# Tuning a nanobody against a CheY-like receiver domain

The target was a CheY-like receiver domain-containing protein from Owenweeksia hongkongensis, and the binder was a 123-residue nanobody. All structures and changes in binding described here were predicted, not measured.

Target sequence: MTHNPPIKVLYVDDEPINTTLFKINFKKHFEVILSMSGEEALAKLEANEDIDVVVSDFKMPGLNGVEFIREANEKYGQRPSVILTGFDTNKDIEEAMQDGNVNALLHKPMDKEELIETVNKCYKNFHPSL

Starting design: QVQLQESGGGLVQPGGSLRLSCAASGDNFKRYPTGWYRQAPGHQRELVAVKIGPGRAYYTESVKGRFTISRDNARKMVYLQMNSLKPEDTAVYYCNARLFIGGINSPLYEEYWGQGTQVTVSS

Structure prediction before any mutation:
């Protein structure tokens, strides 16, 4: 179901052009907040308690996407989180999925419709009785 | 492992207020999304309120504007403030802690419930 207000998505990617493209592609579907690093993303989560879903690139300098999401969930409680990766397998991502920190994995290049569906499913699964 | 214990239920007149409390024990309480459910006789247990992450709360339509969920991580407490109570709010109220551990196509939950506390609204 489409939400009113729209699902609020934090997108984390260290490449400025990727964050710009994400907002352009998804601003009509979600309320989008952008972040350029895991540390900036943690600060945004602290400041914005109403962020619904996290979408993060895996490969980033400093905190990678898994490290960022684990720290975010530990500090601020579980929130639906999606990792974007160019690789089919990674033990860190797989372990984070098994322990519930990462809830979905998407492969690059990002398909707009697939991302929309994934975010909606993640959100719904956190509210299974809606 | 998380254990939950509710308190604060009782008998109240229509229009009255009650505050339910849920004491949690166990490690990692702050990691778990929390909620309140209720079950009236002859009905399925239904969602009343849930927090998604630390700040946002969702309420079933029939309690919106009347009920408020809150939590205190330091004290390991979850609360449900219930105002403007109606006879149809009569039910056993359950505290819930739930962690999603499955994939998006195969949802699974690590889930804990309290024993419930009775709320009765009658004139």
């Amino acid at each position: 179901m489409t939400h009113n207000p729209p699902i609020k998505v934090l997108y984390v990617d260290d490449e400025p052009i990727n964050t710009t493209l994400f907002k352009i592609n998804f601003k009509k579907h979600f309320e989008v907040i952008l972040s350029m690093s895991g540390e900036e993303a943690l600060a945004k989560l602290e400041a914005n308690e109403d962020i619904d879903v996290v979408v993060s690139d895996f490969k980033m300098p400093g905190l990678n996407g898994v490290e960022f999401i684990r720290e975010a969930n530990e500090k601020y409680g579980q929130r639906p989180s999606v990792i974007l990766t160019g690789f089919d397998t990674n033990k860190d991502i797989e372990e984070a999925m098994q322990d519930g920190n990462v809830n979905a994995l998407l492969h690059k290049p990002m398909d707009k419709e697939e991302l929309i569906e994934t975010v909606n499913k993640c959100y719904k699964n956190f509210h299974p009785s809606l | 492992q998380v254990q939950l214990q509710e308190s604060g239920g009782g008998l109240v007149q229509p229009g009255g207020s009650l505050r339910l409390s849920c004491a949690a024990s166990g490690d990692n309480f702050k990691r778990y999304p929390t909620g309140w459910y209720r079950q009236a006789p002859g009905h399925q247990r239904e969602l009343v309120a849930v927090k998604i992450g630390p700040g946002r709360a969702y309420y079933t339509e029939s309690v919106k504007g009347r009920f408020t969920i809150s939590r205190d991580n330091a004290r390991k407490m979850v609360y449900l403030q219930m105002n403007s109570l109606k006879p149809e709010d009569t039910a056993v109220y359950y505290c819930n802690a739930r962690l999603f551990i499955g994939g998006i196509n195969s949802p699974l939950y690590e889930e804990y419930w309290g024993q419930g506390t009775q709320v009765t609204v009658s004139s």

Numbering runs sequentially along each chain, without an antibody scheme.

The starting design gripped the target's C-terminal region and neighboring loops. In CDR1, Arg31 made a backbone hydrogen bond with target Gln78. In CDR2, Arg56 formed a salt bridge with target Asp52, while Ile52 and Tyr58 leaned on target His127. In CDR3, Phe100 lay against target Asn103, Asn125 and Phe126, and Ile104 reached the helix carrying target Lys121 and Cys122. Each round modified the best design so far, called the working design.

## Round 1: Arg56Asn and Asn105Lys

With arginine 56 to asparagine and asparagine 105 to lysine, the binder was predicted to underperform the starting design. The variant could not be placed reliably. Asparagine cannot reproduce Arg56's salt bridge to target Asp52, and Lys105 would put a positive charge beside target Lys121, formerly Asn105's hydrogen-bond partner. Either could have hurt.

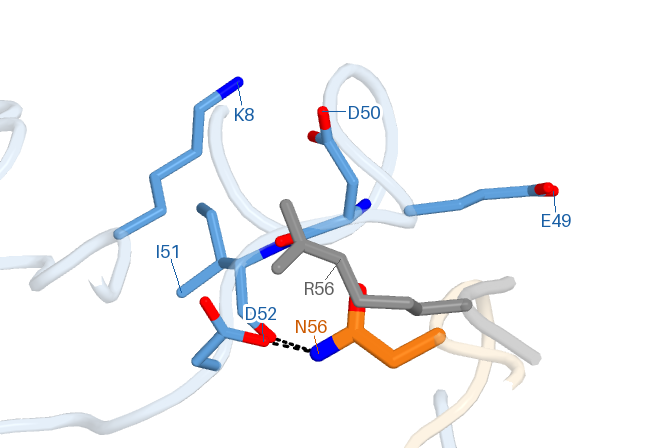
Arginine 56 to asparagine near target Asp50 and Asp52, with the old side chain gray, the new one orange and target residues blue. These views use one predicted model apiece and draw its polar contacts as dashes; only those that persist from model to model count as bonds in the text.

## Round 2: Arg31Asn and Pro107Ser

Carrying arginine 31 to asparagine and proline 107 to serine, the binder was expected to lose affinity. Its pose was uncertain. Arg31 had hydrogen-bonded to the backbone of target Asp99, perhaps beyond asparagine's reach. Pro107 had only grazed target Asn125, but its ring may have stiffened CDR3.

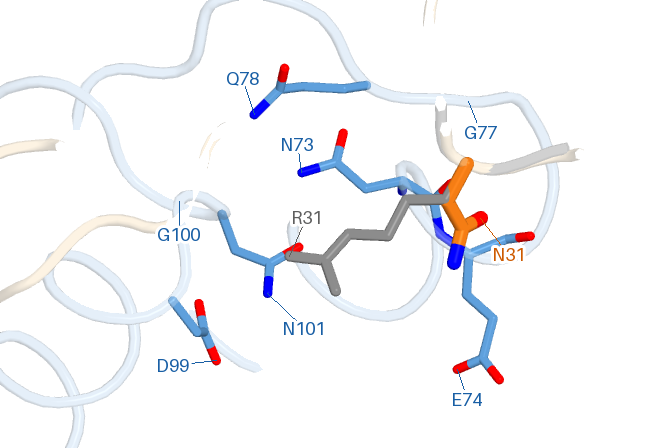
Arginine 31 to asparagine, overlaid on the earlier pose, near target Gln78 and Asp99.

## Round 3: Gly55Val and Tyr109Arg

Between the working design and a variant with glycine 55 to valine and tyrosine 109 to arginine, the prediction favored the working design. No dependable pose emerged. Tyr109 had hydrogen-bonded to the backbone of target Asn125, which flexible arginine might do poorly. Gly55 had merely brushed target Glu49, though branched valine could have strained that turn.

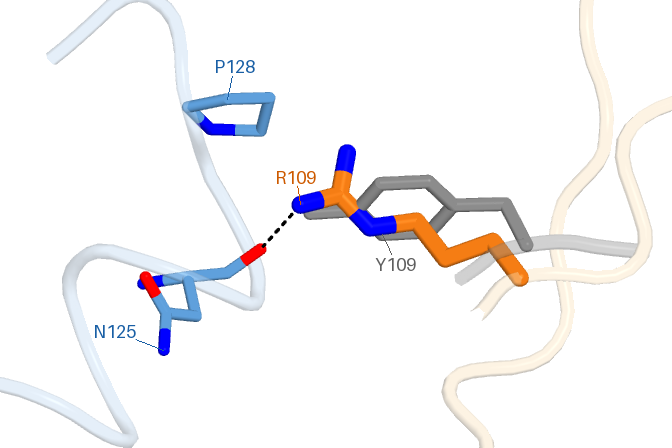
Tyrosine 109 to arginine beside target Asn125 and Pro128.

## Round 4: Pro33Leu and Gly55Asn

By the model's reckoning, proline 33 to leucine with glycine 55 to asparagine bound about as well as the working design. Asn55 gained packing and a backbone hydrogen bond with target Asp50, but Arg56 lost its own bond there. Leu33 gave up proline's contact with target Gln78, and Arg31's backbone bond to that residue disappeared. Gains and losses apparently canceled, and the starting design stayed.

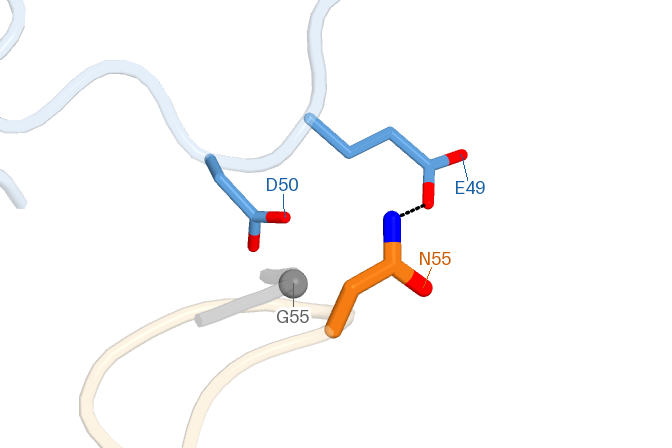
Glycine 55 to asparagine beside target Glu49 and Asp50.

## Round 5: Ile52Thr, Gly103Leu and Ile104Val

Isoleucine 52 to threonine, glycine 103 to leucine and isoleucine 104 to valine were evaluated together, and the predicted effect on binding was favorable. Leu103 supplied a hydrophobic side chain where there had been none, packing against target Met97 and Asn103. The smaller Val104 lost target Thr118 but kept Ala104, Lys121 and Cys122. Both it and Gly102 gained backbone hydrogen bonds to target Asn103, suggesting a better-seated loop. In CDR2, Thr52 touched target Phe126 instead of His127.

No substitution could be credited alone, and all three entered the working design.

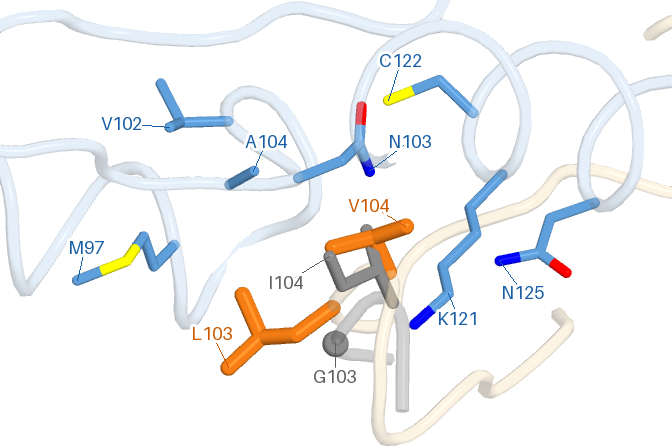
Isoleucine 104 to valine and glycine 103 to leucine among target Met97, Asn103, Lys121 and Cys122.

## Round 6: Tyr59Asn and Pro107Leu

With tyrosine 59 to asparagine and proline 107 to leucine, the binder was predicted to fall far short of the working design. It had no trustworthy pose. Tyr59 and Pro107 had only skimmed target Leu130 and Asn125, respectively, so contacts did not explain the drop. Altered loop shape was one possibility.

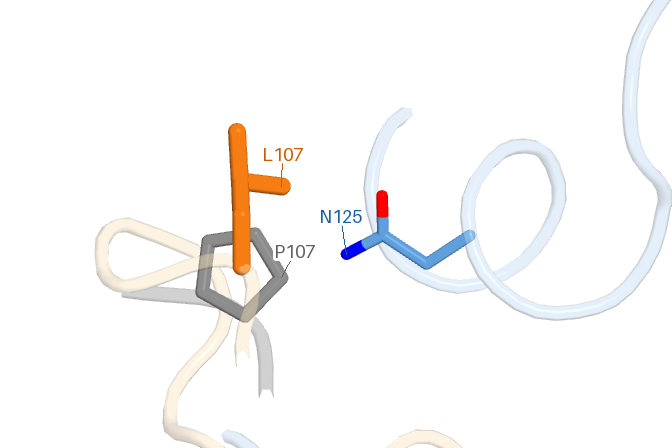
Proline 107 to leucine beside target Asn125.

## Round 7: Tyr58Arg and Phe100Tyr

Given tyrosine 58 to arginine and phenylalanine 100 to tyrosine, the binder's computed affinity rose. Tyr100 kept phenylalanine's packing on target Asn103 and Asn125, hydrogen-bonded to Asn125, and recovered contact with target Phe126 and a backbone bond to Gln78. A hydroxyl-bearing ring plausibly suited this partly polar patch. Arg58 still lay against target His127, trading a hydrogen bond with it for one to the backbone of target Pro128. Pro107 and Tyr109 also settled against target Asn125. Both substitutions were carried forward.

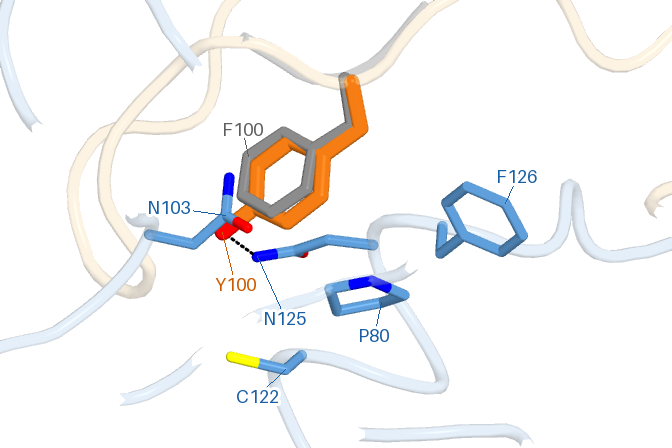
Phenylalanine 100 to tyrosine among target Pro80, Asn103, Asn125 and Phe126.

## Round 8: Arg56Phe and Arg58Trp

Of the working design and the variant with arginine 56 to phenylalanine and arginine 58 to tryptophan, the working design was the better predicted binder. Phe56 lost the salt bridge to target Asp52 and the hydrogen bond to Asp50; a nonpolar ring offers little to acidic side chains. Trp58 left target His127 and Pro128 for Leu130, which apparently did not compensate.

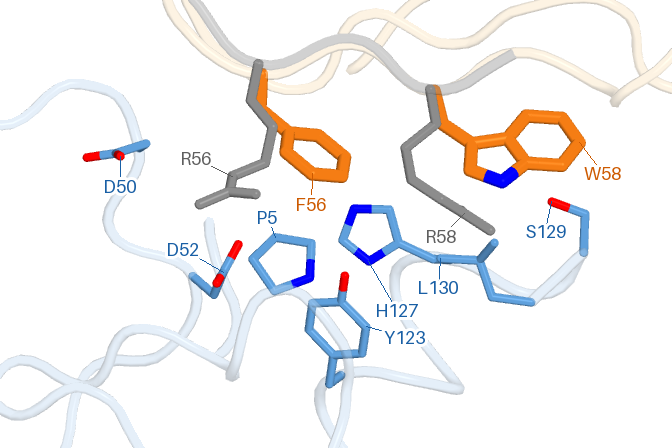
Arginine 56 to phenylalanine and arginine 58 to tryptophan near target Asp50, Asp52, His127 and Leu130.

## Round 9: Thr52His and Arg58Asn

The model rated threonine 52 to histidine with arginine 58 to asparagine about level with the working design. The shorter Asn58 lost the bond to target Pro128 and hardly reached His127. However, His52 covered both target Phe126 and His127, perhaps making up the difference. Neither substitution was kept.

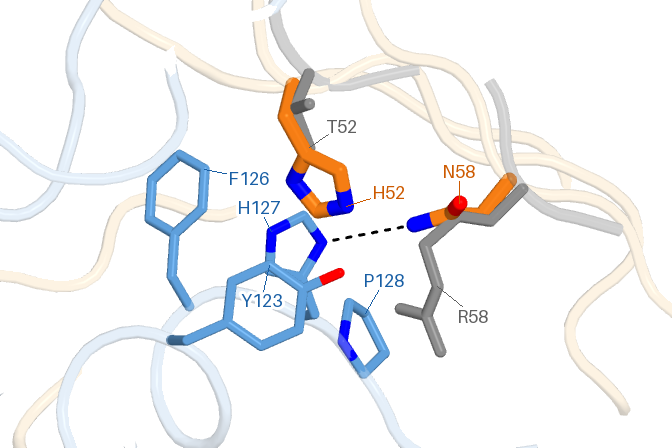
Threonine 52 to histidine and arginine 58 to asparagine near target Phe126, His127 and Pro128.

## Round 10: Arg58Asp, Ile101Met and Tyr109Arg

For arginine 58 to aspartate, isoleucine 101 to methionine and tyrosine 109 to arginine, the computed verdict was strongly unfavorable. Asp58 abandoned target His127 and Pro128 for Leu130, Met101 loosened isoleucine's contact with target Gly100, and Arg109 lost tyrosine's packing and hydrogen bond at target Asn125. Arg31 and Arg56 also lost hydrogen bonds, so the blame could not be localized.

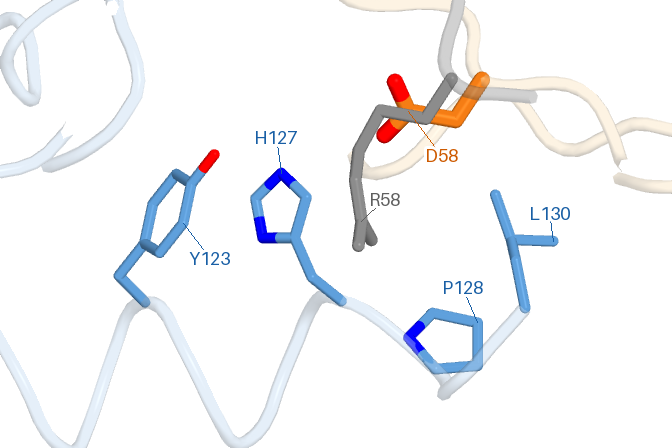
Arginine 58 to aspartate near target His127, Pro128 and Leu130.

## Round 11: Pro54Glu, Arg56His and Ile101Phe

With proline 54 to glutamate, arginine 56 to histidine and isoleucine 101 to phenylalanine, the binder was predicted to underperform the working design badly. Pro54 had rested on target Glu49, whereas Glu54 scarcely touched Glu49 or Asp50, possibly through charge repulsion. Mostly neutral His56 hydrogen-bonded to target Asp52 without a salt bridge. Phe101 preserved the contact with target Gly100, making the CDR2 substitutions the likelier cause.

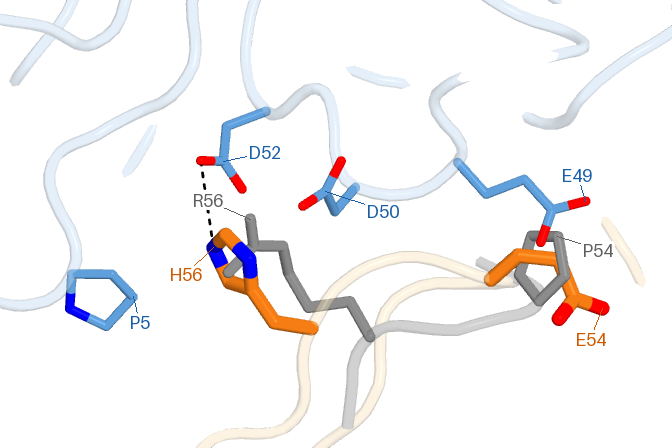
Arginine 56 to histidine and proline 54 to glutamate near target Glu49, Asp50 and Asp52.

## Round 12: Arg31Ser and Pro107Gln

When the binder carried arginine 31 to serine and proline 107 to glutamine, its expected affinity fell sharply. The pose was unresolved. Arg31 had been hydrogen-bonding to target Gln78 and Asn101, and Pro107 packing on target Asn125. As in round 2, the cost of shortening one could not be separated from that of loosening the other.

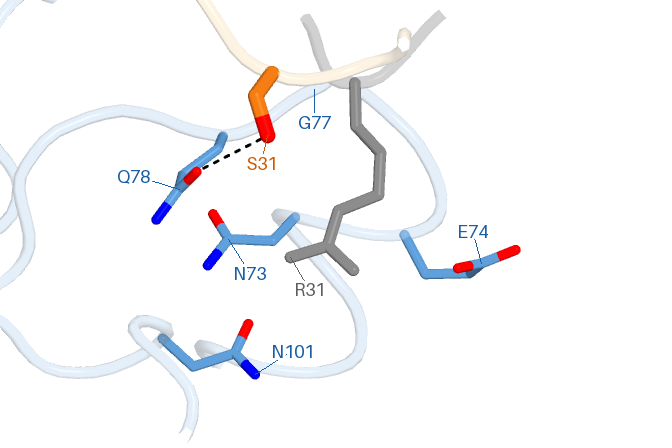
Arginine 31 to serine near target Gln78 and Asn101.

## Round 13: Pro107Ile and Tyr109Glu

Compared with a variant bearing proline 107 to isoleucine and tyrosine 109 to glutamate, the working design was by far the better predicted binder. Ile107 still met target Asn125, but Glu109 made no lasting contact. A carboxylate has neither tyrosine's flat face nor its hydrogen-bond donor, which may explain this. Pro33 and Thr52 also came off target Phe126.

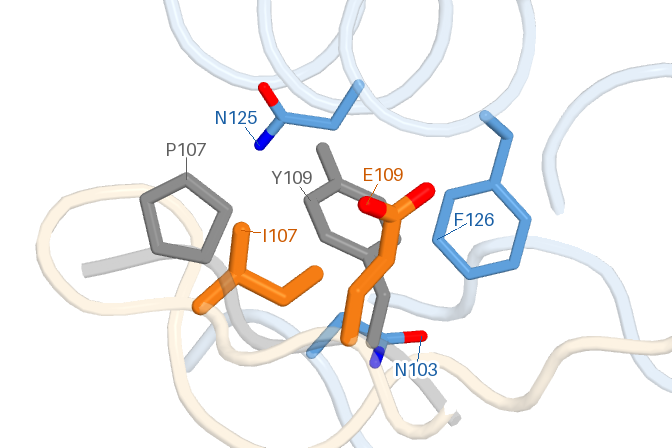
Proline 107 to isoleucine and tyrosine 109 to glutamate near target Asn125 and Phe126.

## Round 14: Pro33Ser and Arg58Tyr

By the model's estimate, proline 33 to serine with arginine 58 to tyrosine bound more strongly than the working design. The restored Tyr58 packed on target His127 without arginine's bond to Pro128. Ser33 largely withdrew from target Phe126, Pro54 shifted from target Glu49 to Gln78, and Arg31 lost a hydrogen bond to Gln78. These contacts did not readily explain the gain.

Both substitutions were kept. The reversion hinted that Tyr100 had mattered more than Arg58 in round 7.

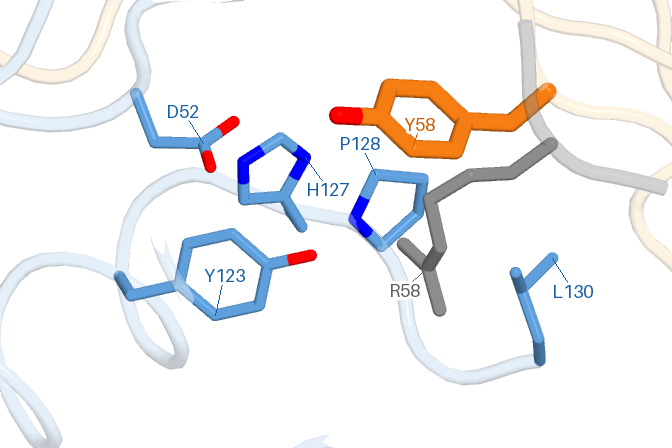
Arginine 58 to tyrosine near target Tyr123, His127 and Pro128.

## Round 15: Lys30Tyr and Leu99Gln

Lysine 30 to tyrosine and leucine 99 to glutamine together had a strongly unfavorable predicted effect. Lys30 had packed on target Lys75 and hydrogen-bonded to its backbone at a helix end, where positive charge is often welcome. Tyr30 only leaned on target Glu74. Polar Gln99 lost most of leucine's contact with target Gln78, and Arg31's backbone bond there vanished, suggesting this edge had loosened.

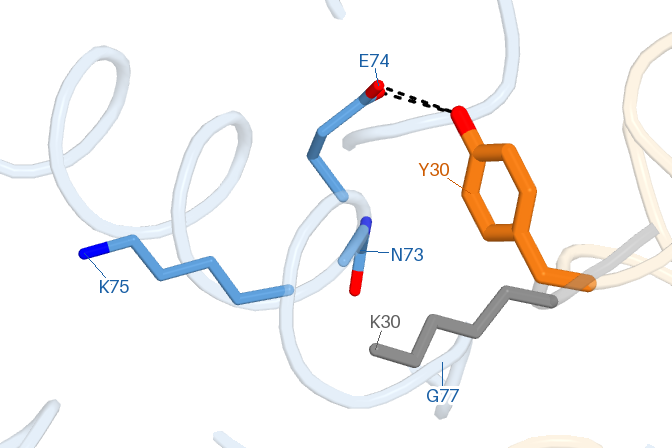
Lysine 30 to tyrosine near target Glu74 and Lys75.

## What this target wants from a binder

The best design came from round 14, with a confidently modeled interface and far better predicted binding than the start. It carried Ser33, Thr52, Tyr100, Leu103 and Val104.

Final design: QVQLQESGGGLVQPGGSLRLSCAASGDNFKRYSTGWYRQAPGHQRELVAVKTGPGRAYYTESVKGRFTISRDNARKMVYLQMNSLKPEDTAVYYCNARLYIGLVNSPLYEEYWGQGTQVTVSS

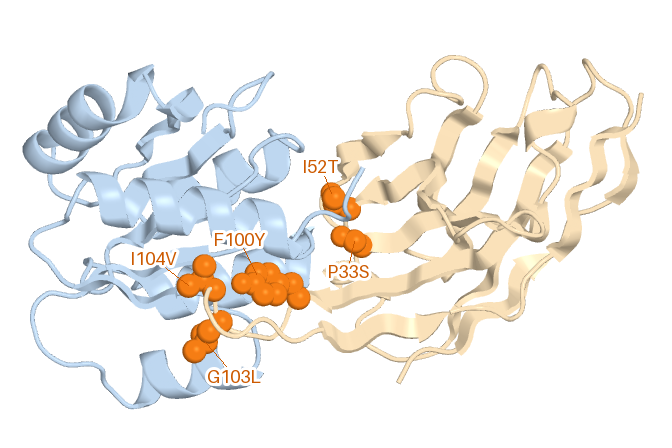
The final complex, target pale blue and binder pale orange, with side chains that differ from the start as orange spheres.

Substitutions always came in groups, so individual preferences remain inferences. The predictions favor a CDR3 that combines nonpolar packing with hydrogen bonds: Leu103 against target Met97, compact Val104 against target Lys121 and Cys122, backbone bonds to target Asn103, and tyrosines 100 and 109 engaging target Asn125.

Around that core, they favor positively charged Arg56 facing target Asp50 and Asp52, Tyr58 against target His127, and Lys30, Arg31 and Leu99 holding the target's Lys75 to Gln78 stretch. Positions 33, 52 and 55 looked more accommodating.

They argue against removing the charge at binder position 56, introducing acids at 54, 58 or 109, shortening Arg31, or replacing Pro107 or Tyr109. Every variant containing such a change was predicted to bind less well.